# Side-chain swaps in a nanobody against a bacterial pseudouridine synthase

Target, bacterial pseudouridine synthase: MPHIRFRAVRPQDVAVLSEILTPKLAELTEAPVDYFTYEYIQTEFYKNGQIASGDPFIEVHWFDRGQECQDKVAKEITSRVKELIGDKDIVVYFFDLKKSAYYENGNHFG

Starting nanobody, numbered sequentially along the chain: QVQLVETGGGLVQPGGSLRLSCTASGFTISSYAMTWYRQAPGKQRELVAVITSNGGTANYTDSVRGRFTISRDNTKNMVYLQMNSLKPEDTAVYYCNVPSSDSWGQGTQVTVSS

Here is the predicted structure of the unmutated complex.
């Protein structure tokens, strides 16, 4: 169920990350490997009226598992992305999904 | 017991080529991305190349892009690194690895020197 979205990361890098992240993230979150989804989000950045480069912004949409787990997941994502694309400022942000608002096939998790 | 054994290293002159092989045992590589890392004396281990489980996507650190090619043969349970246009800065011990594994083999030494 963790949904991981990548902005300012190339689609070919997202493809690789979907495989190298899942084993460790599944271990850290104690979730099945098939729960993880990875999205490439095409994004244009602008500065001073012009198209500009942007730094990787990675969103994790999940059910909260406490700060310790969150820290470990953020560090793992950051480490693997830096390995792949180089030393950039990497932002990882967590969206704590409300279980009663999350529906799968018409049924919520709350 | 998961084991990864690297072979194919050696001494080569600048501009030369080598082909590294990684033989996996104790598990089937077909479900996993596979990586090559290298470690030069006094430096941290660094990623060189990675390839997805089906071989459809590969990525490389900038210093080797265009010169090195990672490939895999899932039927033989093997991963390869073709290294062309070798430079002295490529001198290192090369390791293959599977993500989330903390186990490392002996590696294979590549030395690029005139």
């Amino acid at each position: 169920m963790p949904h991981i979205r990548f902005r300012a990361v190339r689609p070919q890098d997202v493809a690789v990350l979907s495989e190298i992240l899942t084993p460790k993230l599944a271990e850290l979150t104690e979730a099945p490997v098939d729960y993880f989804t990875y999205e490439y989000i095409q994004t244009e950045f602008y500065k001073n009226g012009q198209i500009a480069s942007g730094d990787p912004f990675i969103e994790v949409h999940w059910f909260d598992r406490g700060q310790e787990c969150q820290d470990k997941v953020a560090k793992e994502i950051t480490s693997r992305v830096k390995e792949l694309i180089g030393d950039k400022d990497i932002v990882v942000y967590f969206f704590d999904l409300k279980k009663s608002a999350y529906y799968e096939n018409g049924n919520h998790f709350g | 017991q998961v084991q990864l054994v690297e072979t194919g290293g050696g001494l080569v002159q600048p501009g030369g080529s080598l082909r590294l092989s990684c033989t996996a045992s104790g598990f089937t590589i077909s479900s996993y991305a596979m990586t090559w890392y290298r470690q030069a004396p006094g430096k941290q281990r660094e990623l060189v190349a990675v390839i997805t489980s089906n071989g459809g996507t590969a990525n490389y650190t900038d210093s080797v892009r265009g010169r090195f090619t990672i490939s895999r043969d899932n039927t033989k349970n093997m991963v390869y690194l073709q290294m062309n246009s070798l430079k002295p800065e490529d001198t290192a011990v090369y390791y293959c690895n599977v993500p989330s594994s903390d186990s490392w083999g002996q590696g294979t030494q590549v030395t690029v020197s005139s």

All structures and binding effects described here were predicted by computation, and none was measured in an experiment.

## The CDR loops and the target's helical face

The first mutant, Thr52Val/Pro99Met, had far lower predicted affinity than the starting nanobody, which remained the running best. Before the swaps, Thr52 in the binder's CDR2 lay against target Val16 and Glu19, and Pro99 in CDR3 rested on target Ile20. The mutant could not be placed reliably on the target, so its contacts were unknown. Exchanging a rigid proline for a flexible methionine may have loosened CDR3, although the two swaps could not be judged separately.

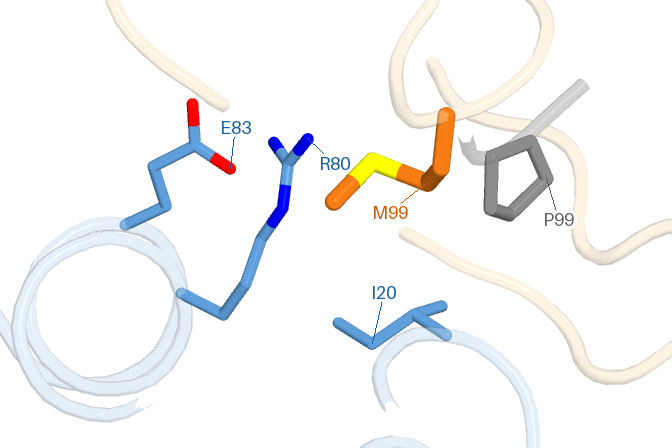
Pro99Met is shown with target Ile20, Arg80 and Glu83, the old side chain in gray, the new one in orange and target residues in blue. Here and below, any dashes link polar atoms that lie close in one sampled model; the text goes by what most predictions agree on, which may be fewer bonds.

Asn59Arg/Pro99Leu was predicted to be deleterious and was not kept. Asn59 in CDR2 had hydrogen-bonded to target Asp13 and leaned on target Leu84. An arginine could in principle pair with that aspartate, but no dependable binding geometry emerged to support this. Its length, or the loss of the proline ring over target Ile20, may have disturbed the fit.

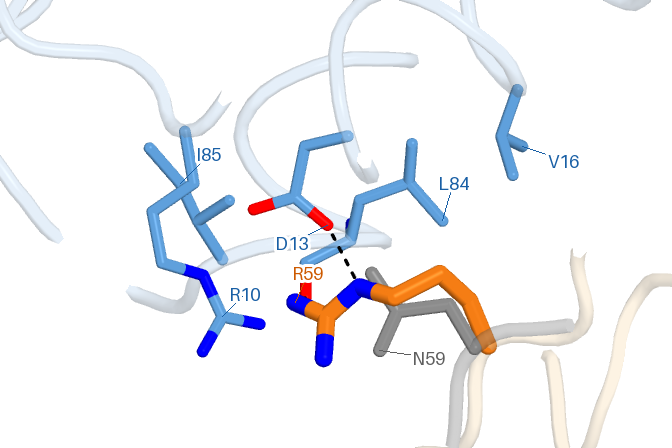
Asn59Arg is shown with target Arg10, Asp13, Val16 and Leu84.

With Ser53Tyr/Asn59Tyr, the modelled interaction became much weaker. Ser53 in CDR2 had held target Glu19 through both backbone and side-chain hydrogen bonds, while Asn59 had bonded to target Asp13. Two compact polar residues thus gave way to large aromatic ones. Crowding was a plausible cause, but the mutant's position on the target was too uncertain to confirm it.

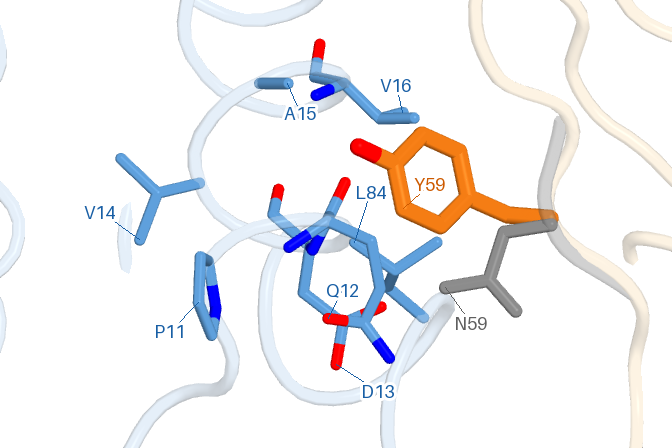
Asn59Tyr is overlaid on the earlier design's pose, near target Gln12, Asp13, Val16 and Leu84.

Ala33Tyr/Pro99Glu lowered predicted affinity sharply. Ala33 in CDR1 had made a backbone hydrogen bond to target Glu19, a close approach that may leave little room for tyrosine. In CDR3, a charged side chain replaced the proline that had covered the nonpolar target Ile20. Either change could have been costly, and no trustworthy complex was obtained to distinguish them.

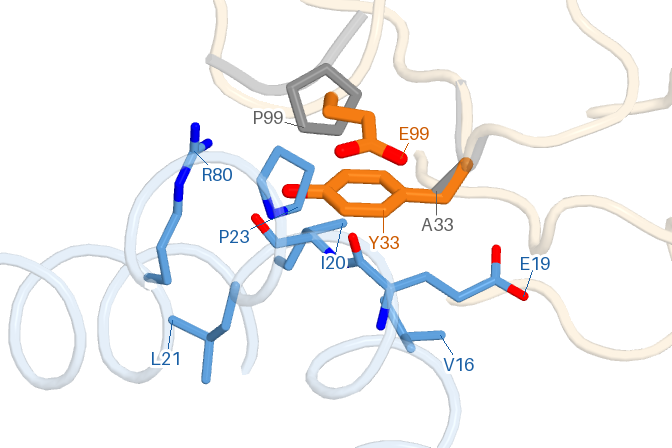
Ala33Tyr/Pro99Glu is superimposed on the earlier design's pose, with target Glu19, Ile20, Pro23 and Arg80.

Ala33Thr/Val50Ile was predicted to be strongly deleterious. Val50 in CDR2 had made a hydrophobic contact with target Val16, one helical turn from the glutamate bonded by binder Ala33. Both swaps added only a little volume, yet the binding mode became uncertain. This suggested that at least one of the two sites had little space to spare.

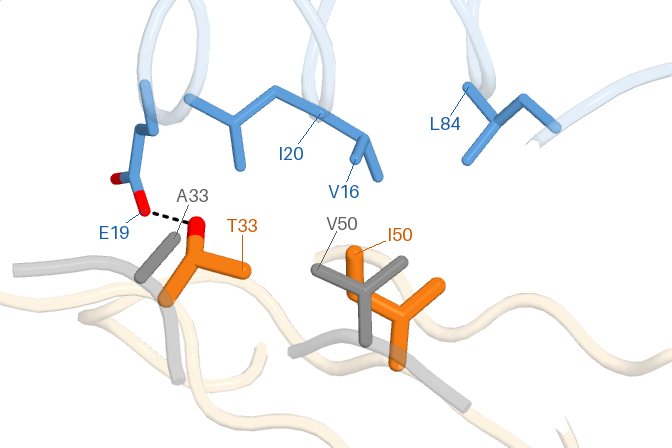
Ala33Thr/Val50Ile appears with target Val16, Glu19, Ile20 and Leu84.

Val50Ala/Ser53His was predicted to be about neutral, so the starting nanobody stayed the running best. The shorter Ala50 only grazed target Val16, whereas His53 preserved the serine's backbone and side-chain hydrogen bonds to target Glu19 and also lay against that residue. Elsewhere, framework Leu47 gained a contact with target Leu84 and CDR3 Ser100 with target Pro23, while binder Ala33 lost its backbone bond to target Glu19. These gains and losses may have roughly cancelled.

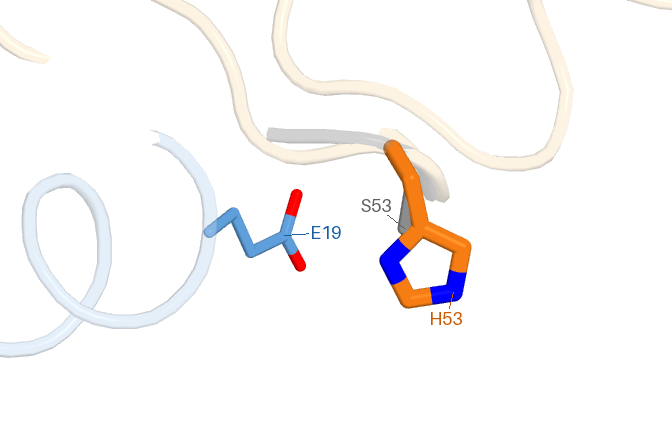
Ser53His is shown beside target Glu19.

Predicted affinity fell steeply for Ser53Leu/Asn59Tyr. Leucine has no polar group with which to reproduce the side-chain hydrogen bond from Ser53 to target Glu19, and tyrosine is much bulkier than the asparagine that had sat between target Asp13 and Leu84. The new contacts could not be established. Tyr59 had now appeared in two unfavorable mutants, though each also altered binder position 53.

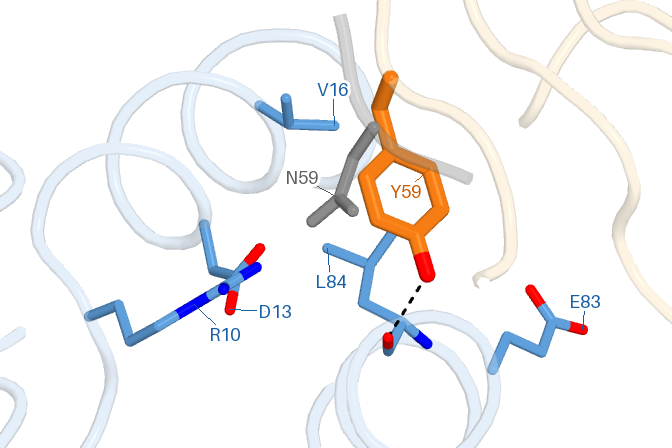
Asn59Tyr is drawn among target Arg10, Asp13, Val16, Glu83 and Leu84.

Tyr32Leu/Pro99Arg greatly weakened the modelled interaction. Tyr32 in CDR1 had only brushed target Glu19, although its ring may have supported the loop itself. Arginine replaced the proline on target Ile20 with a long, positively charged side chain, which might also have been repelled by target Arg80. Without a well-defined complex, both explanations remained conjecture.

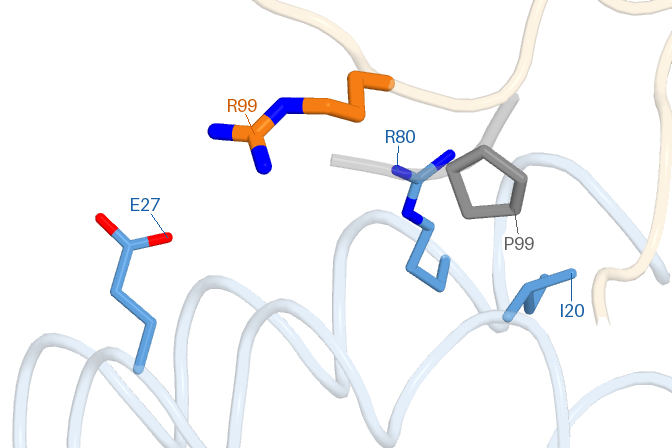
Pro99Arg is laid onto the earlier design's pose, with target Ile20, Glu27 and Arg80.

## Hydroxyl side chains of CDR2 and the other loops

Thr52Ser/Thr57Ser gave much lower predicted affinity than the running best, still the starting nanobody. These CDR2 threonines had lain along one target helix, Thr52 against target Val16 and Glu19, and Thr57 against target Gln12 and Ala15. Serine retains the hydroxyl but lacks the methyl group. Although the mutant could not be positioned with confidence, the result suggested that nonpolar bulk or branching mattered at one or both sites.

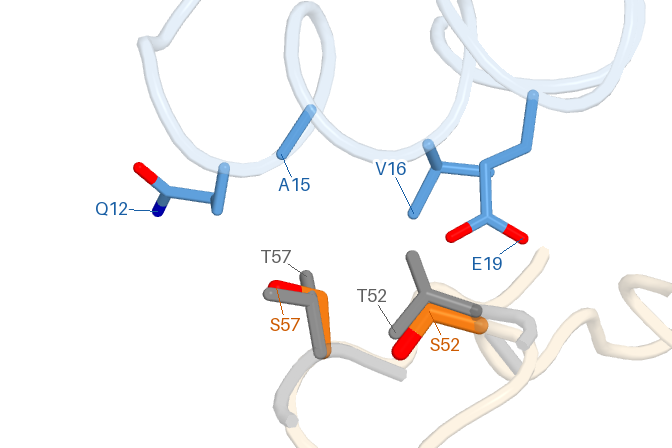
Thr52Ser/Thr57Ser is shown with target Gln12, Ala15, Val16 and Glu19.

A large deleterious effect was predicted for Thr52Ser/Ser100Asp. Binder position 52 again lost a methyl group near target Val16. Ser100 in CDR3 had made only glancing contact with target Pro23, Lys24 and Arg80. An aspartate might have paired with those basic residues, but the binding arrangement was unresolved and gave no evidence of a salt bridge.

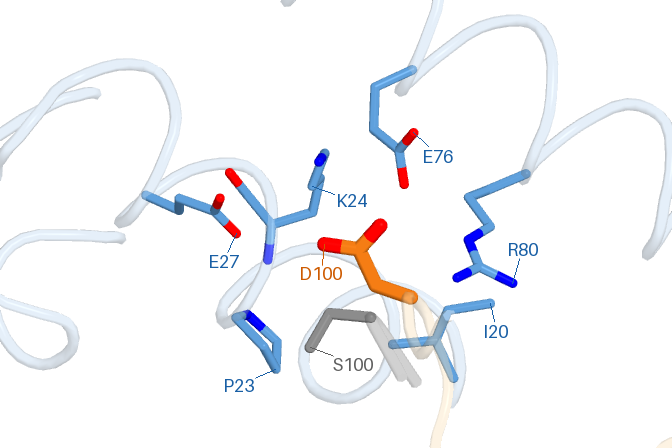
Ser100Asp is overlaid on the earlier design's pose, near target Pro23, Lys24, Glu27, Glu76 and Arg80.

The modelled interaction was far weaker with Thr57Ser/Pro99Gly. Both swaps removed carbon atoms from contact sites, the first facing target Gln12 and Ala15 and the second facing target Ile20. Glycine also frees a backbone that proline restrains. Lost surface and a more mobile CDR3 were reasonable explanations, though no reliable structure was available to test them.

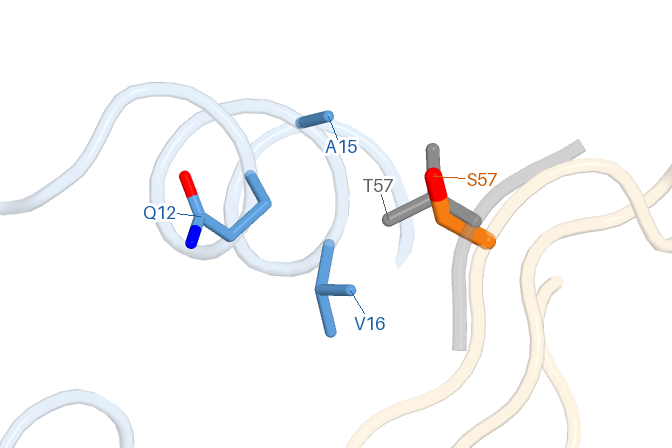
Thr57Ser appears beside target Gln12, Ala15 and Val16.

Ser53Val/Thr57Met reduced predicted affinity by a wide margin. Valine removed the hydroxyl that had bonded to target Glu19, and methionine put a long, unbranched chain where a compact threonine had met target Gln12 and Ala15. Where the new side chains settled was unclear, so the lost bond and a poorer shape match were both possible causes.

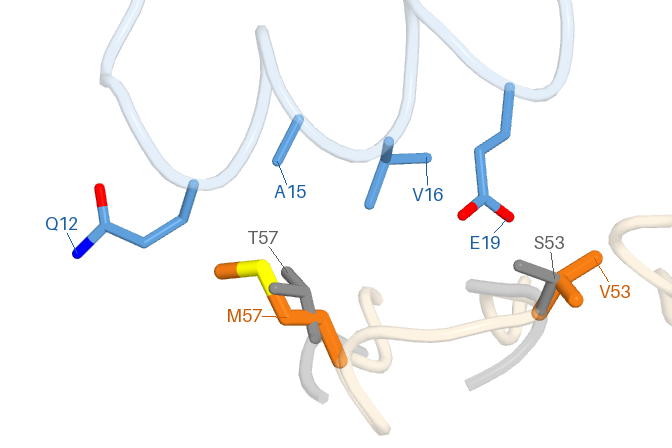
Ser53Val/Thr57Met is drawn with target Gln12, Ala15, Val16 and Glu19.

Tyr32Leu/Ser53Thr was predicted to be highly deleterious. Both original residues had faced target Glu19, Tyr32 marginally and Ser53 through hydrogen bonds. Threonine could in principle make the same bonds, so the old contacts did not readily explain so large a loss, and the new ones were indeterminate. A change in loop shape was one possibility.

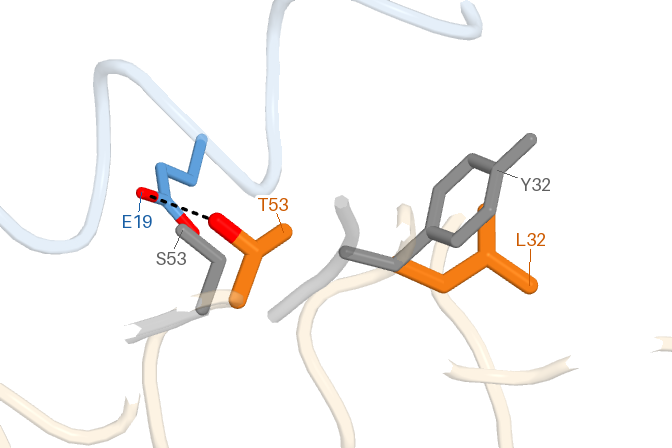
Tyr32Leu/Ser53Thr is shown with target Glu19.

For Ser53Asp/Ser100Leu, predicted affinity was again far lower, and the running best remained unchanged. Aspartate brought a negative charge to the site that had hydrogen-bonded to target Glu19, which would be expected to repel it. Leucine added nonpolar bulk near target Pro23 and the charged target residues Lys24 and Arg80. The mutant adopted no convincing orientation, leaving each swap's share unknown.

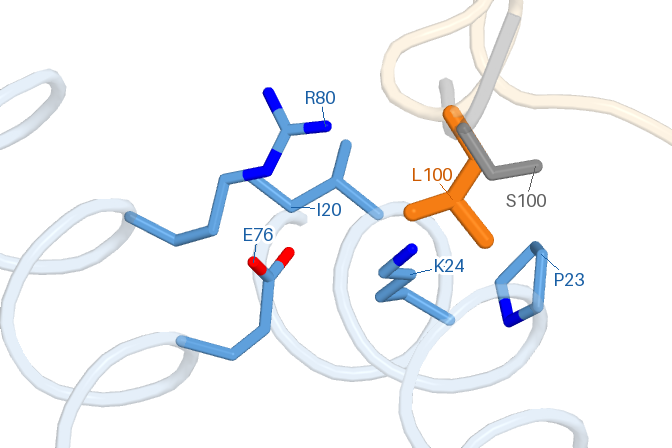
Ser100Leu is superimposed on the earlier design's pose, with target Ile20, Pro23, Lys24 and Arg80.

## CDR2 along the target helix from Gln12 to Glu19

Thr52Ile/Ala58Thr was predicted to be beneficial and became the running best. Ile52 lay against target Val16 and Glu19, as the threonine had, and binder Ser100 gained a contact with target Pro23. Position 58 in CDR2 had no persistent contact with the target before or after its swap. The larger hydrocarbon surface of isoleucine may have covered target Val16 better, but an indirect contribution from Thr58 could not be excluded. The earlier Val52 mutant had offered a smaller side chain and had also lost Pro99, so it did not contradict this reading.

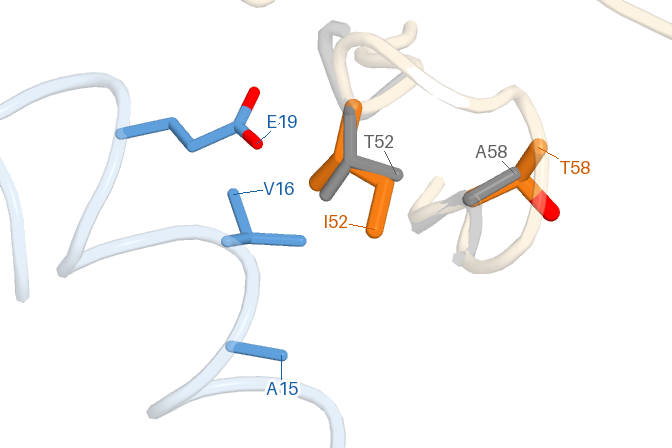
Thr52Ile/Ala58Thr appears with target Ala15, Val16 and Glu19.

Adding Thr57Val/Asn59Ile to that design strengthened the modelled interaction, and both swaps were kept. In the running best, Thr57 had rested on target Gln12, and the similarly shaped valine maintained this contact. Ile59 gave up the asparagine's hydrogen bond to target Asp13 and its contact with target Leu84, and instead nestled against target Asp13 and Val16. A broader nonpolar patch around target Val16 may have outweighed a hydrogen bond that had to compete with water, although neither swap was tested alone.

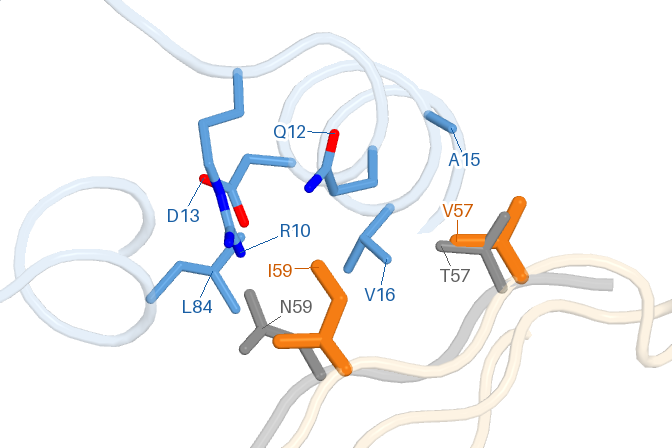
Thr57Val/Asn59Ile is shown with target Gln12, Asp13, Ala15, Val16 and Leu84.

## The interface as a whole

The best design overall carried Thr52Ile/Thr57Val/Ala58Thr/Asn59Ile. Its predicted affinity was far higher than that of the starting nanobody, and its interface was modelled with moderate confidence.

Final nanobody: QVQLVETGGGLVQPGGSLRLSCTASGFTISSYAMTWYRQAPGKQRELVAVIISNGGVTIYTDSVRGRFTISRDNTKNMVYLQMNSLKPEDTAVYYCNVPSSDSWGQGTQVTVSS

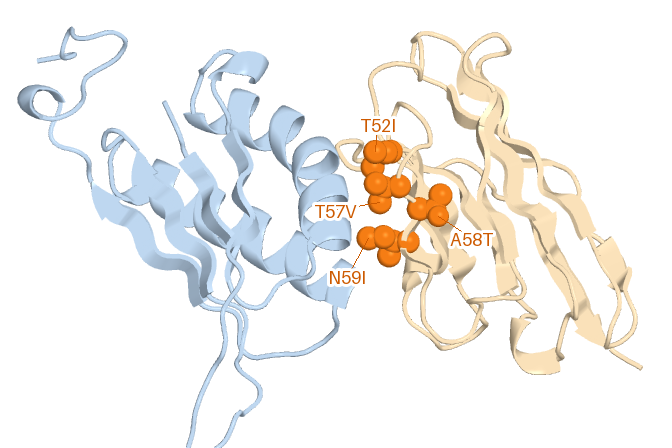
The whole final complex is shown with the target in pale blue, the binder in pale orange and side chains that differ from the start as orange spheres.

Against this target, the predictions favored branched, nonpolar CDR2 side chains along the helix bearing target Val16. Binder Val50, Ile52 and Ile59 gathered around that residue, and Val57 met target Gln12. Polar contacts flanked this patch: binder Ala33 and Ser53 hydrogen-bonded to target Glu19, while framework Tyr37 bonded to target Glu83, which binder Leu47 also touched. In CDR3, Pro99 covered target Ile20 and made a backbone hydrogen bond to target Arg80.

The predictions also favored keeping the binder's small Ala33, aromatic Tyr32, rigid Pro99 and small Ser100, since every mutant that replaced one of them fared worse. Position 53 appeared to need a side chain able to bond to target Glu19 in the proper geometry, with histidine the only substitute for serine that was tolerated. Choices to avoid included serine at 52 or 57, isoleucine at 50, methionine at 57, and arginine or tyrosine at 59. Because all swaps came in pairs, each single-position preference was an inference, but together they pointed to compact hydrophobic cover for target Val16 that left the hydrogen bonds to target Glu19 and the CDR3 proline intact.